A nanobody against an archaeal winged helix DNA-binding protein

The site on this winged helix DNA-binding protein, from a Nitrososphaerota archaeon, is mostly polar. Acidic, basic and hydrogen-bonding side chains spread across helices, strands and loops, with only a few hydrophobic ones among them. A binder has to replace the water around those polar groups with suitable partners and still find enough surface to pack against.

Target sequence: MSKQKYRSEIGIVLDILNLLESGGQDGVIISAISRTANESYNSVNQRCQKLVKGGLITHERNSKNCRYAITEKGIKFAAVLRQFADTVKLLDIRY

Starting nanobody: QVQLVESGGGLVQAGGTLKLSCAASGSISDLYSMAWYRQAPGKQRELVASIYNEVGSKYADSVKGRFTISKDNAENTLYLRMNSLKPEDTAVYYCKARKIVGGTSEHYWGQGTQVTVSS

Computed backbone of the complex, before any changes:
């Protein structure tokens, strides 16, 4: 069975964390996260809530927009995921 | 509760050096991260530099190599040393601190200190 018919959840998480790292302490609105993840608003929201519970990002609630910002733990995790992805790509290992 | 008071701004000629200070009430080790922002007339507030407890410091491209962020945990003071100042660095500089409570960020701002760089 082909293993390339769907996107890796780890890959999607890394894309989100990379985006949020670029947003710094100000964070990124959910619509931008949705575009980067190429996922619906509801799917991205559920994913971000998991990341909040894991301490990788914070919810930046204000009166207008749903916004998320990366934590120090999230920055470290993104670095680990980047090393993993680089090694897997170099070895041509699927994950 | 966190209170932030900036100082050290002023008028300086291009190429000069300034050191900004931000005194924090409470232990600086309880804060998640701290940062310097600036706002030039007619522009939006922008990040200049940030410092975290473990992952270190990050800088805007426009200030890399010229500015240095640091903190002194014993004095609960954040610093920004600004070298090779340019007229484009003219702005009000703000200290910001961030705490995380229950997955939500709390943000604290100082009142700002004016930096003016003459050509």
């Amino acid at each position: 069975m082909s293993k390339q018919k769907y996107r890796s959840e780890i890959g999607i998480v890394l894309d989100i964390l990379n985006l949020l790292e670029s947003g710094g302490q100000d964070g990124v609105i959910i619509s931008a996260i949705s575009r980067t993840a190429n996922e619906s608003y509801n799917s991205v929201n559920q994913r971000c809530q998991k990341l909040v519970k894991g301490g990788l990002i914070t919810h930046e609630r204000n009166s207008k927009n749903c916004r998320y910002a990366i934590t120090e733990k999230g920055i470290k995790f993104a670095a680990v995921l980047r090393q993993f992805a680089d090694t897997v790509k170099l070895l041509d290992i699927r994950y | 509760q966190v209170q932030l008071v900036e100082s050290g701004g002023g008028l300086v000629q291009a190429g000069g050096t300034l050191k900004l200070s931000c005194a924090a009430s409470g232990s600086i080790s309880d804060l998640y991260s701290m940062a310097w922002y600036r706002q030039a007339p007619g522009k939006q507030r922008e990040l200049v530099a940030s410092i975290y407890n473990e992952v270190g410091s990050k800088y805007a491209d426009s200030v890399k190599g010229r500015f240095t962020i640091s903190k002194d945990n014993a004095e609960n003071t954040l610093y920004l040393r600004m070298n090779s100042l340019k007229p484009e660095d003219t702005a009000v500089y703000y200290c910001k601190a961030r705490k995380i409570v229950g997955g939500t960020s709390e943000h604290y701002w100082g009142q700002g200190t004016q930096v003016t760089v003459s050509s």

All structures and outcomes here are computed, and none is measured. Residues are numbered sequentially along each chain, not by an antibody scheme. Each variant is compared with the parent, the best design so far, and every swap is in the nanobody. The starting design has no reliably predicted placement on the target.

1. Histidine in place of Ser105, in CDR3, is inferior by the score. Neither version settles on the target with confidence, so there are no contacts to explain the difference.

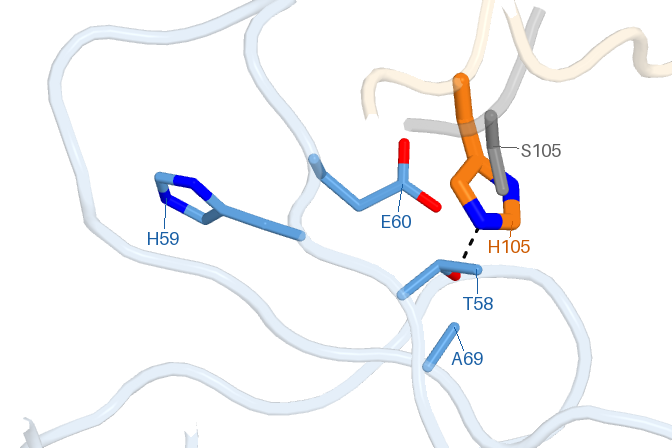
Histidine in place of Ser105 with target Thr58, His59, Glu60 and Ala69; in close-ups the old side chain is gray, the new one orange and target residues blue. Each close-up shows one of several predicted models, with close polar atoms joined by dashes; the description keeps to bonds found in a majority of the models.

2. Tyrosine in place of Ser33 in CDR1, with aspartate in place of Tyr52 in CDR2, is predicted to be deleterious. One loop gains an aromatic ring and the other trades one for a charge. The placement remains uncertain, and neither swap can be singled out.

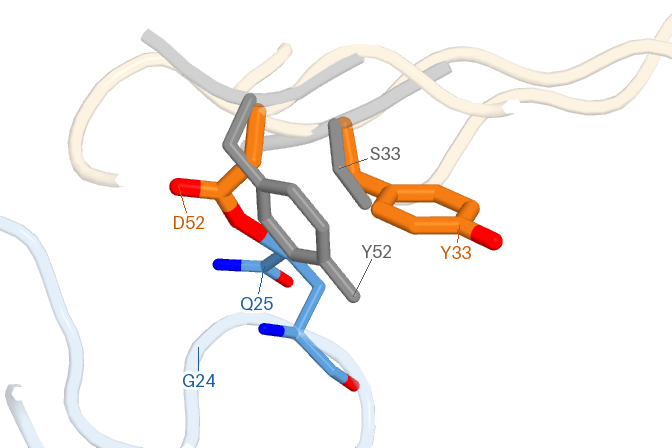
Aspartate in place of Tyr52 and tyrosine in place of Ser33, with target Gly24 and Gln25, the old binder laid onto the new pose.

3. Arginine in place of Tyr32, in CDR1, is predicted to improve binding. The nanobody now takes a defined position, with Arg32 just grazing target Glu72 on a helix. Attraction between opposite charges may help, though so light a contact is a thin explanation. Arg32 is carried forward.

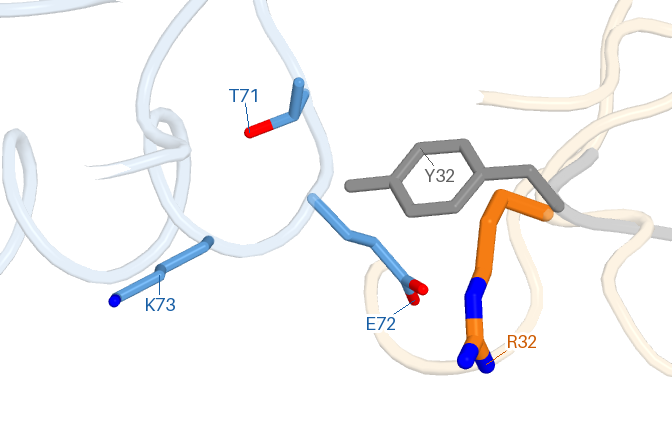
Arginine in place of Tyr32, with target Thr71, Glu72 and Lys73.

4. Alanine in place of Ser105 is predicted to be very harmful. In the parent, the serine hydrogen-bonds to target Thr58, on a strand, and Glu60, in the adjoining loop. Alanine lacks only the hydroxyl, yet the model can no longer place the nanobody reliably, which suggests that these bonds anchor CDR3.

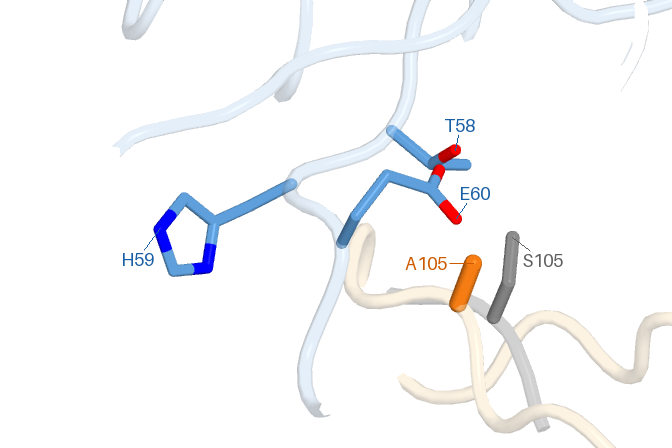
Alanine in place of Ser105, with target Thr58, His59 and Glu60.

5. Glutamine in place of Ser33, together with arginine in place of Lys58 in CDR2, is superior by the score. Lys58 only brushes target Glu21, whereas Arg58 forms a salt bridge with it, plausibly through its longer reach and broad guanidinium group. Ser33 lightly touches target Gln25, and Gln33 adds equally faint contacts with target Ile70, Thr71 and Glu72. The salt bridge is the more obvious gain but is not tested alone. Both swaps enter the parent.

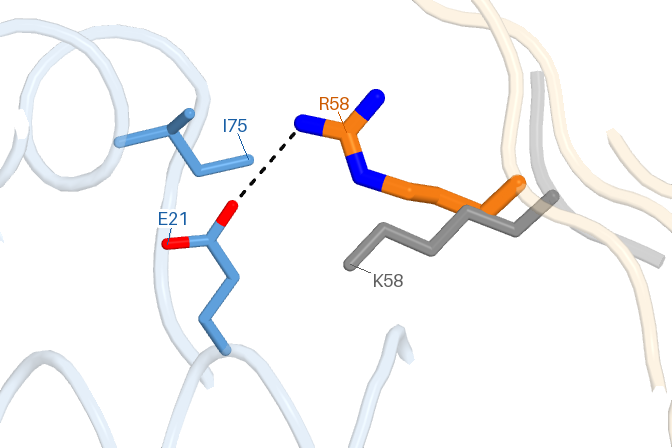
Arginine in place of Lys58, with target Glu21 and Ile75.

6. Asparagine in place of Tyr52, with leucine in place of Ile100 in CDR3, is predicted to impair binding severely. In the parent, Tyr52 lies against target Glu72 and Ile75, and Ile100 rests on target Thr58. The variant has no dependable placement. Losing the ring's broad surface is a plausible cause, but leucine's different branching could also matter.

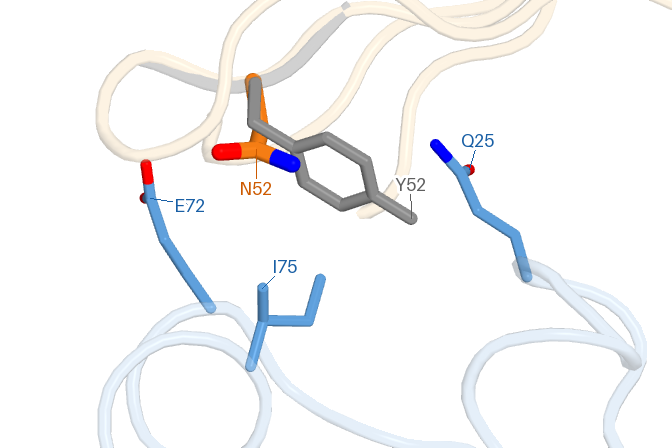
Asparagine in place of Tyr52, with target Gln25, Glu72 and Ile75, the variant laid onto the earlier design's pose.

7. Glutamate in place of Arg32, with alanine in place of Ser57 in CDR2, is predicted to be beneficial. Arg32, which by now forms a salt bridge with target Glu72, gives way to a side chain that packs against target Thr71 and hydrogen-bonds to the Glu72 backbone. Position 57 has no steady contact before or after, and binder Asn53 loses a backbone hydrogen bond to target Glu72. A good local fit may outweigh charge pairing here, although an indirect effect of Ala57 cannot be excluded. Both swaps are kept.

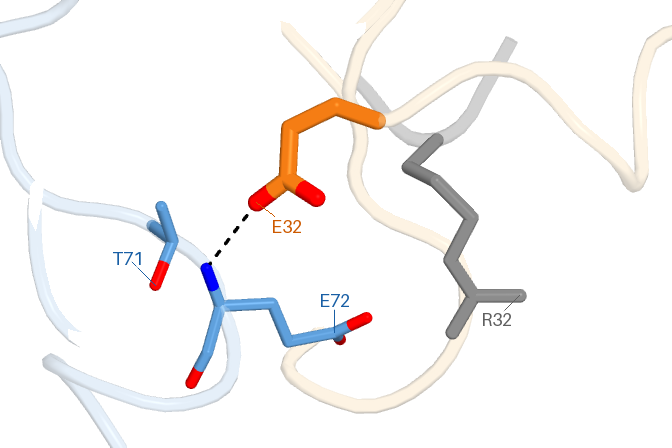
Glutamate in place of Arg32, with target Thr71 and Glu72.

8. With glutamine in place of Ile100, the variant is inferior by the score. Isoleucine packs against both target Thr58 and Thr71, while glutamine keeps only Thr58. Binder Asn53 regains its backbone bond to target Glu72, but that does not compensate. A branched hydrophobic side chain probably suits the two threonines better than a flexible amide.

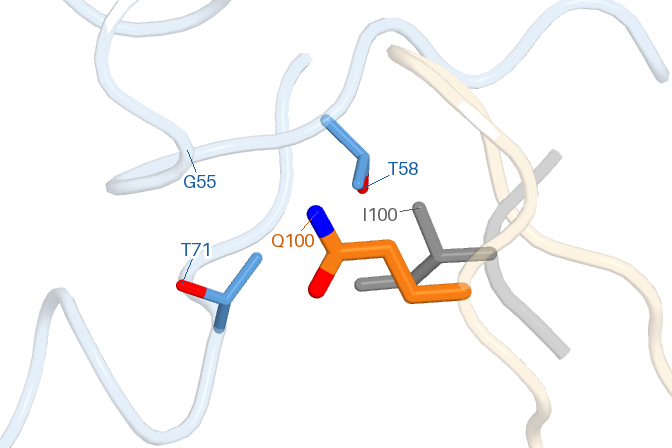
Glutamine in place of Ile100, with target Gly55, Thr58 and Thr71.

9. Isoleucine in place of Asn53 in CDR2, with alanine in place of Lys96 in CDR3, is predicted to be harmful. Position 53 goes from a faint touch on target Glu72 to a backbone hydrogen bond, while position 96 loses its hydrogen bond to target Gln25. Binder Gln33 and Arg98 gain contacts with that glutamine. However, binder Glu32 comes close to the like charge of target Glu72, binder Glu54 stops packing on Glu72, and Ile100 leaves target Thr71. The cost cannot be assigned to either swap.

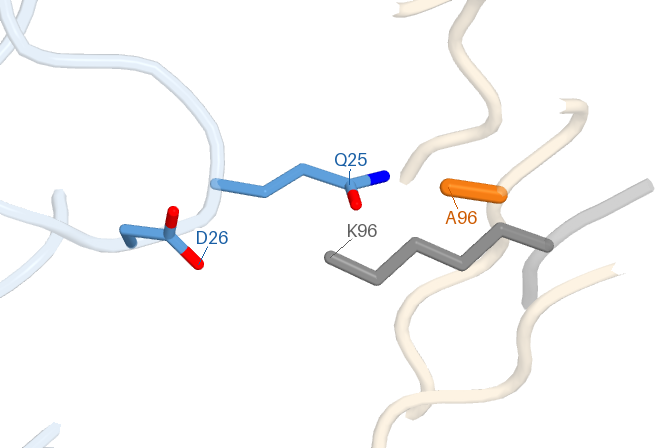
Alanine in place of Lys96, with target Gln25 and Asp26.

10. Aspartate in place of Glu54, in CDR2, is predicted to be neutral. Both acids form a salt bridge with target Lys76, pack against Lys76 and Glu72, and bond to Glu72 through their backbone. The shorter aspartate also puts its charge near that of Glu72, at no evident cost. The parent keeps Glu54.

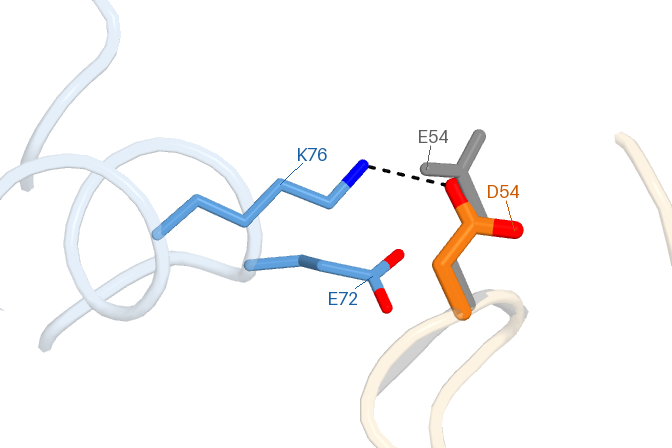
Aspartate in place of Glu54, with target Glu72 and Lys76.

11. Arginine in place of Ser105 is far inferior by the score. Like serine, it hydrogen-bonds to target Thr58. It also forms a salt bridge with target Glu60, bonds to the Gln25 backbone and packs against Thr58, Glu60 and Ala69. Elsewhere, binder Leu47 gains packing on target Gln25, but binder Gln33 loses its own, Glu54 stops packing on target Lys76, and Arg98 loses its hydrogen bond to target Thr58. The large side chain appears to win its contacts by disturbing the rest of the interface.

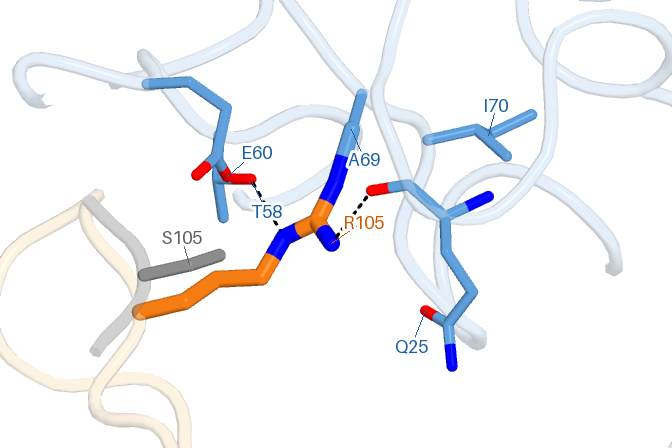
Arginine in place of Ser105, with target Gln25, Thr58, Glu60, Ala69 and Ile70.

12. Phenylalanine in place of Val55, in CDR2, is predicted to impair binding. Both residues pack against target Glu72, Ile75 and Lys76 and bond to Glu72 through their backbone. The contacts do not explain the loss, though the ring may be too bulky for this helix face.

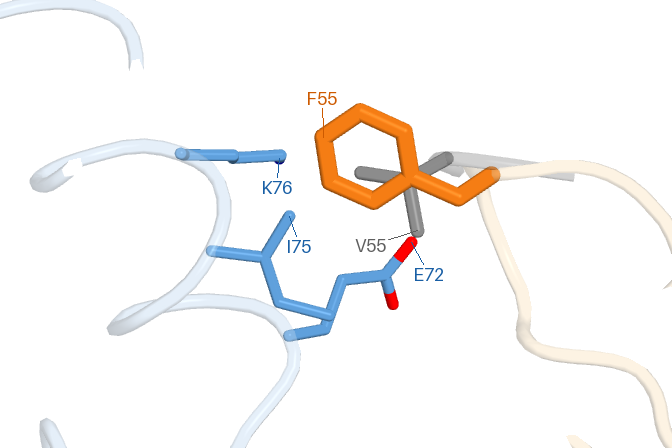
Phenylalanine in place of Val55, with target Glu72, Ile75 and Lys76.

13. Tryptophan in place of Tyr52, with asparagine in place of Ser105, is predicted to be deleterious. The larger ring keeps target Glu72 and Ile75 and extends to Ile70 and Thr71, while Asn105 preserves the hydrogen bonds to target Thr58 and Glu60. Binder Arg98, however, loses a salt bridge with Glu60. Either enlargement could have shifted the fit.

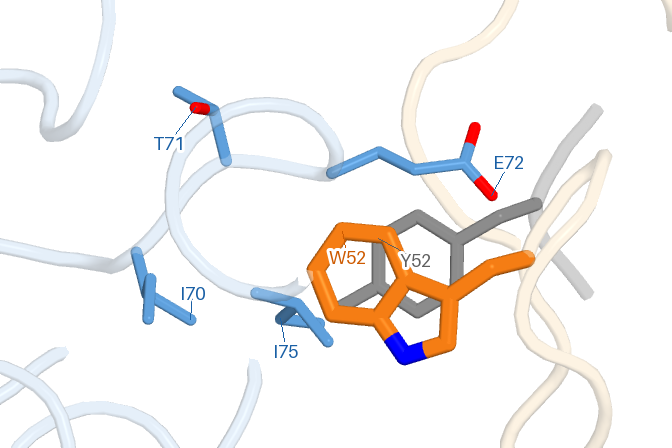
Tryptophan in place of Tyr52, with target Ile70, Thr71, Glu72 and Ile75.

14. Aspartate in place of Tyr52, again with asparagine in place of Ser105, is predicted to be strongly deleterious. No reliable placement remains to support the parent's packing at 52 or its hydrogen bonds at 105. This variant differs from the previous one only at 52, so the further loss points to aspartate. It probably offers too little surface to target Ile75 and brings a repelling charge toward Glu72.

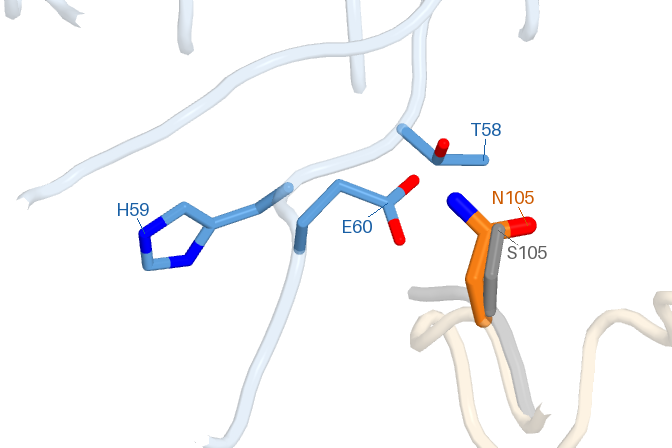
Asparagine in place of Ser105, with target Thr58, His59 and Glu60, the variant laid onto the earlier design's pose.

15. Threonine in place of Gln33, with asparagine in place of Lys96, is predicted to be helpful. Gln33 only packs against target Gln25, whereas Thr33 hydrogen-bonds to it, and Asn96 retains the bond that lysine makes to the same residue. Binder Arg98 gains packing on Gln25, while binder His107 loses a hydrogen bond to target Glu60. Two compact polar side chains seem to fit well around this loop glutamine, though their shares are unknown. Both are carried forward.

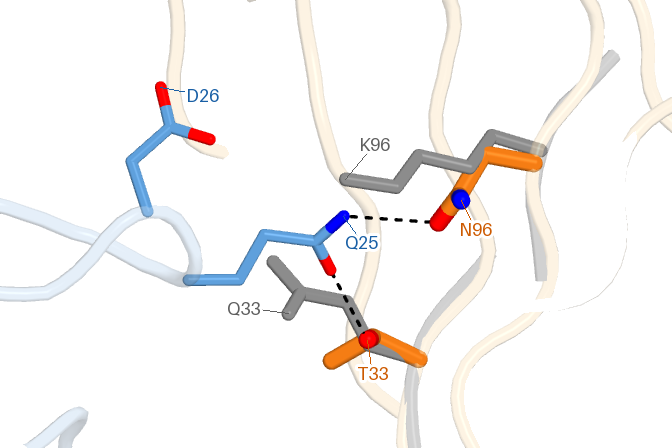
Asparagine in place of Lys96 and threonine in place of Gln33, with target Gln25 and Asp26.

16. Asparagine in place of Thr33, with proline in place of Ile100, is predicted to impair binding sharply. Asn33 still hydrogen-bonds to target Gln25, but Pro100 gives up the packing on target Thr58 and Thr71. Around Gln25, binder Ala35, Tyr37 and Ser50 gain packing, while Tyr37 loses its hydrogen bond and Arg98 its packing. Proline, which also constrains the loop backbone, is the likelier cause, but it is not isolated.

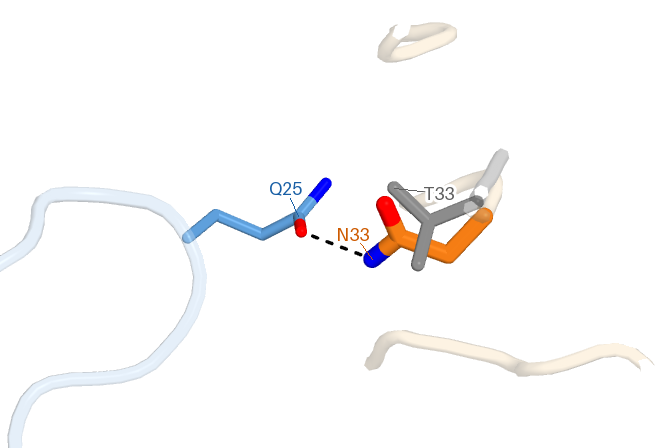
Asparagine in place of Thr33, with target Gln25.

The best design overall is variant 15, which carries Glu32, Thr33, Ala57, Arg58 and Asn96. It is far superior to the start by the score, and its interface is predicted with confidence.

Final nanobody: QVQLVESGGGLVQAGGTLKLSCAASGSISDLETMAWYRQAPGKQRELVASIYNEVGARYADSVKGRFTISKDNAENTLYLRMNSLKPEDTAVYYCNARKIVGGTSEHYWGQGTQVTVSS

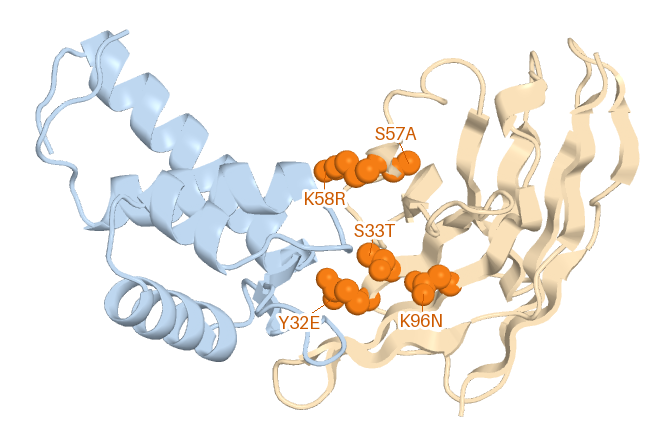
The whole final complex, with the target pale blue, the binder pale orange and the side chains that differ from the start as orange spheres.

Along the target helix bearing Glu72, Ile75 and Lys76, the predictions favor tyrosine at binder position 52, a compact valine at 55 and either acid at 54 to pair with Lys76. Binder Glu32 fits against target Thr71 and the Glu72 backbone, and binder Arg58 supplies a positive partner for target Glu21. Target Gln25 is met by hydrogen bonds from binder Thr33, Asn96 and framework Tyr37, which also bonds to target Asp26.

At the target's strands, the predictions favor serine at binder position 105, bonding to target Thr58 and Glu60, and isoleucine at 100, spanning target Thr58 and Thr71. Binder Arg98 bonds to target Thr58 and the Ile70 backbone, Gly103 pairs backbone to backbone with target His59, and Thr104 packs on target His59 and Arg61, though these three are never varied. The predictions weigh against removing the hydroxyl or adding bulk at 105, short polar residues at 52, a large ring at 55, and glutamine or, less certainly, proline at 100. On this surface, an extra contact or salt bridge appears to be worth little if it unsettles the rest of the fit.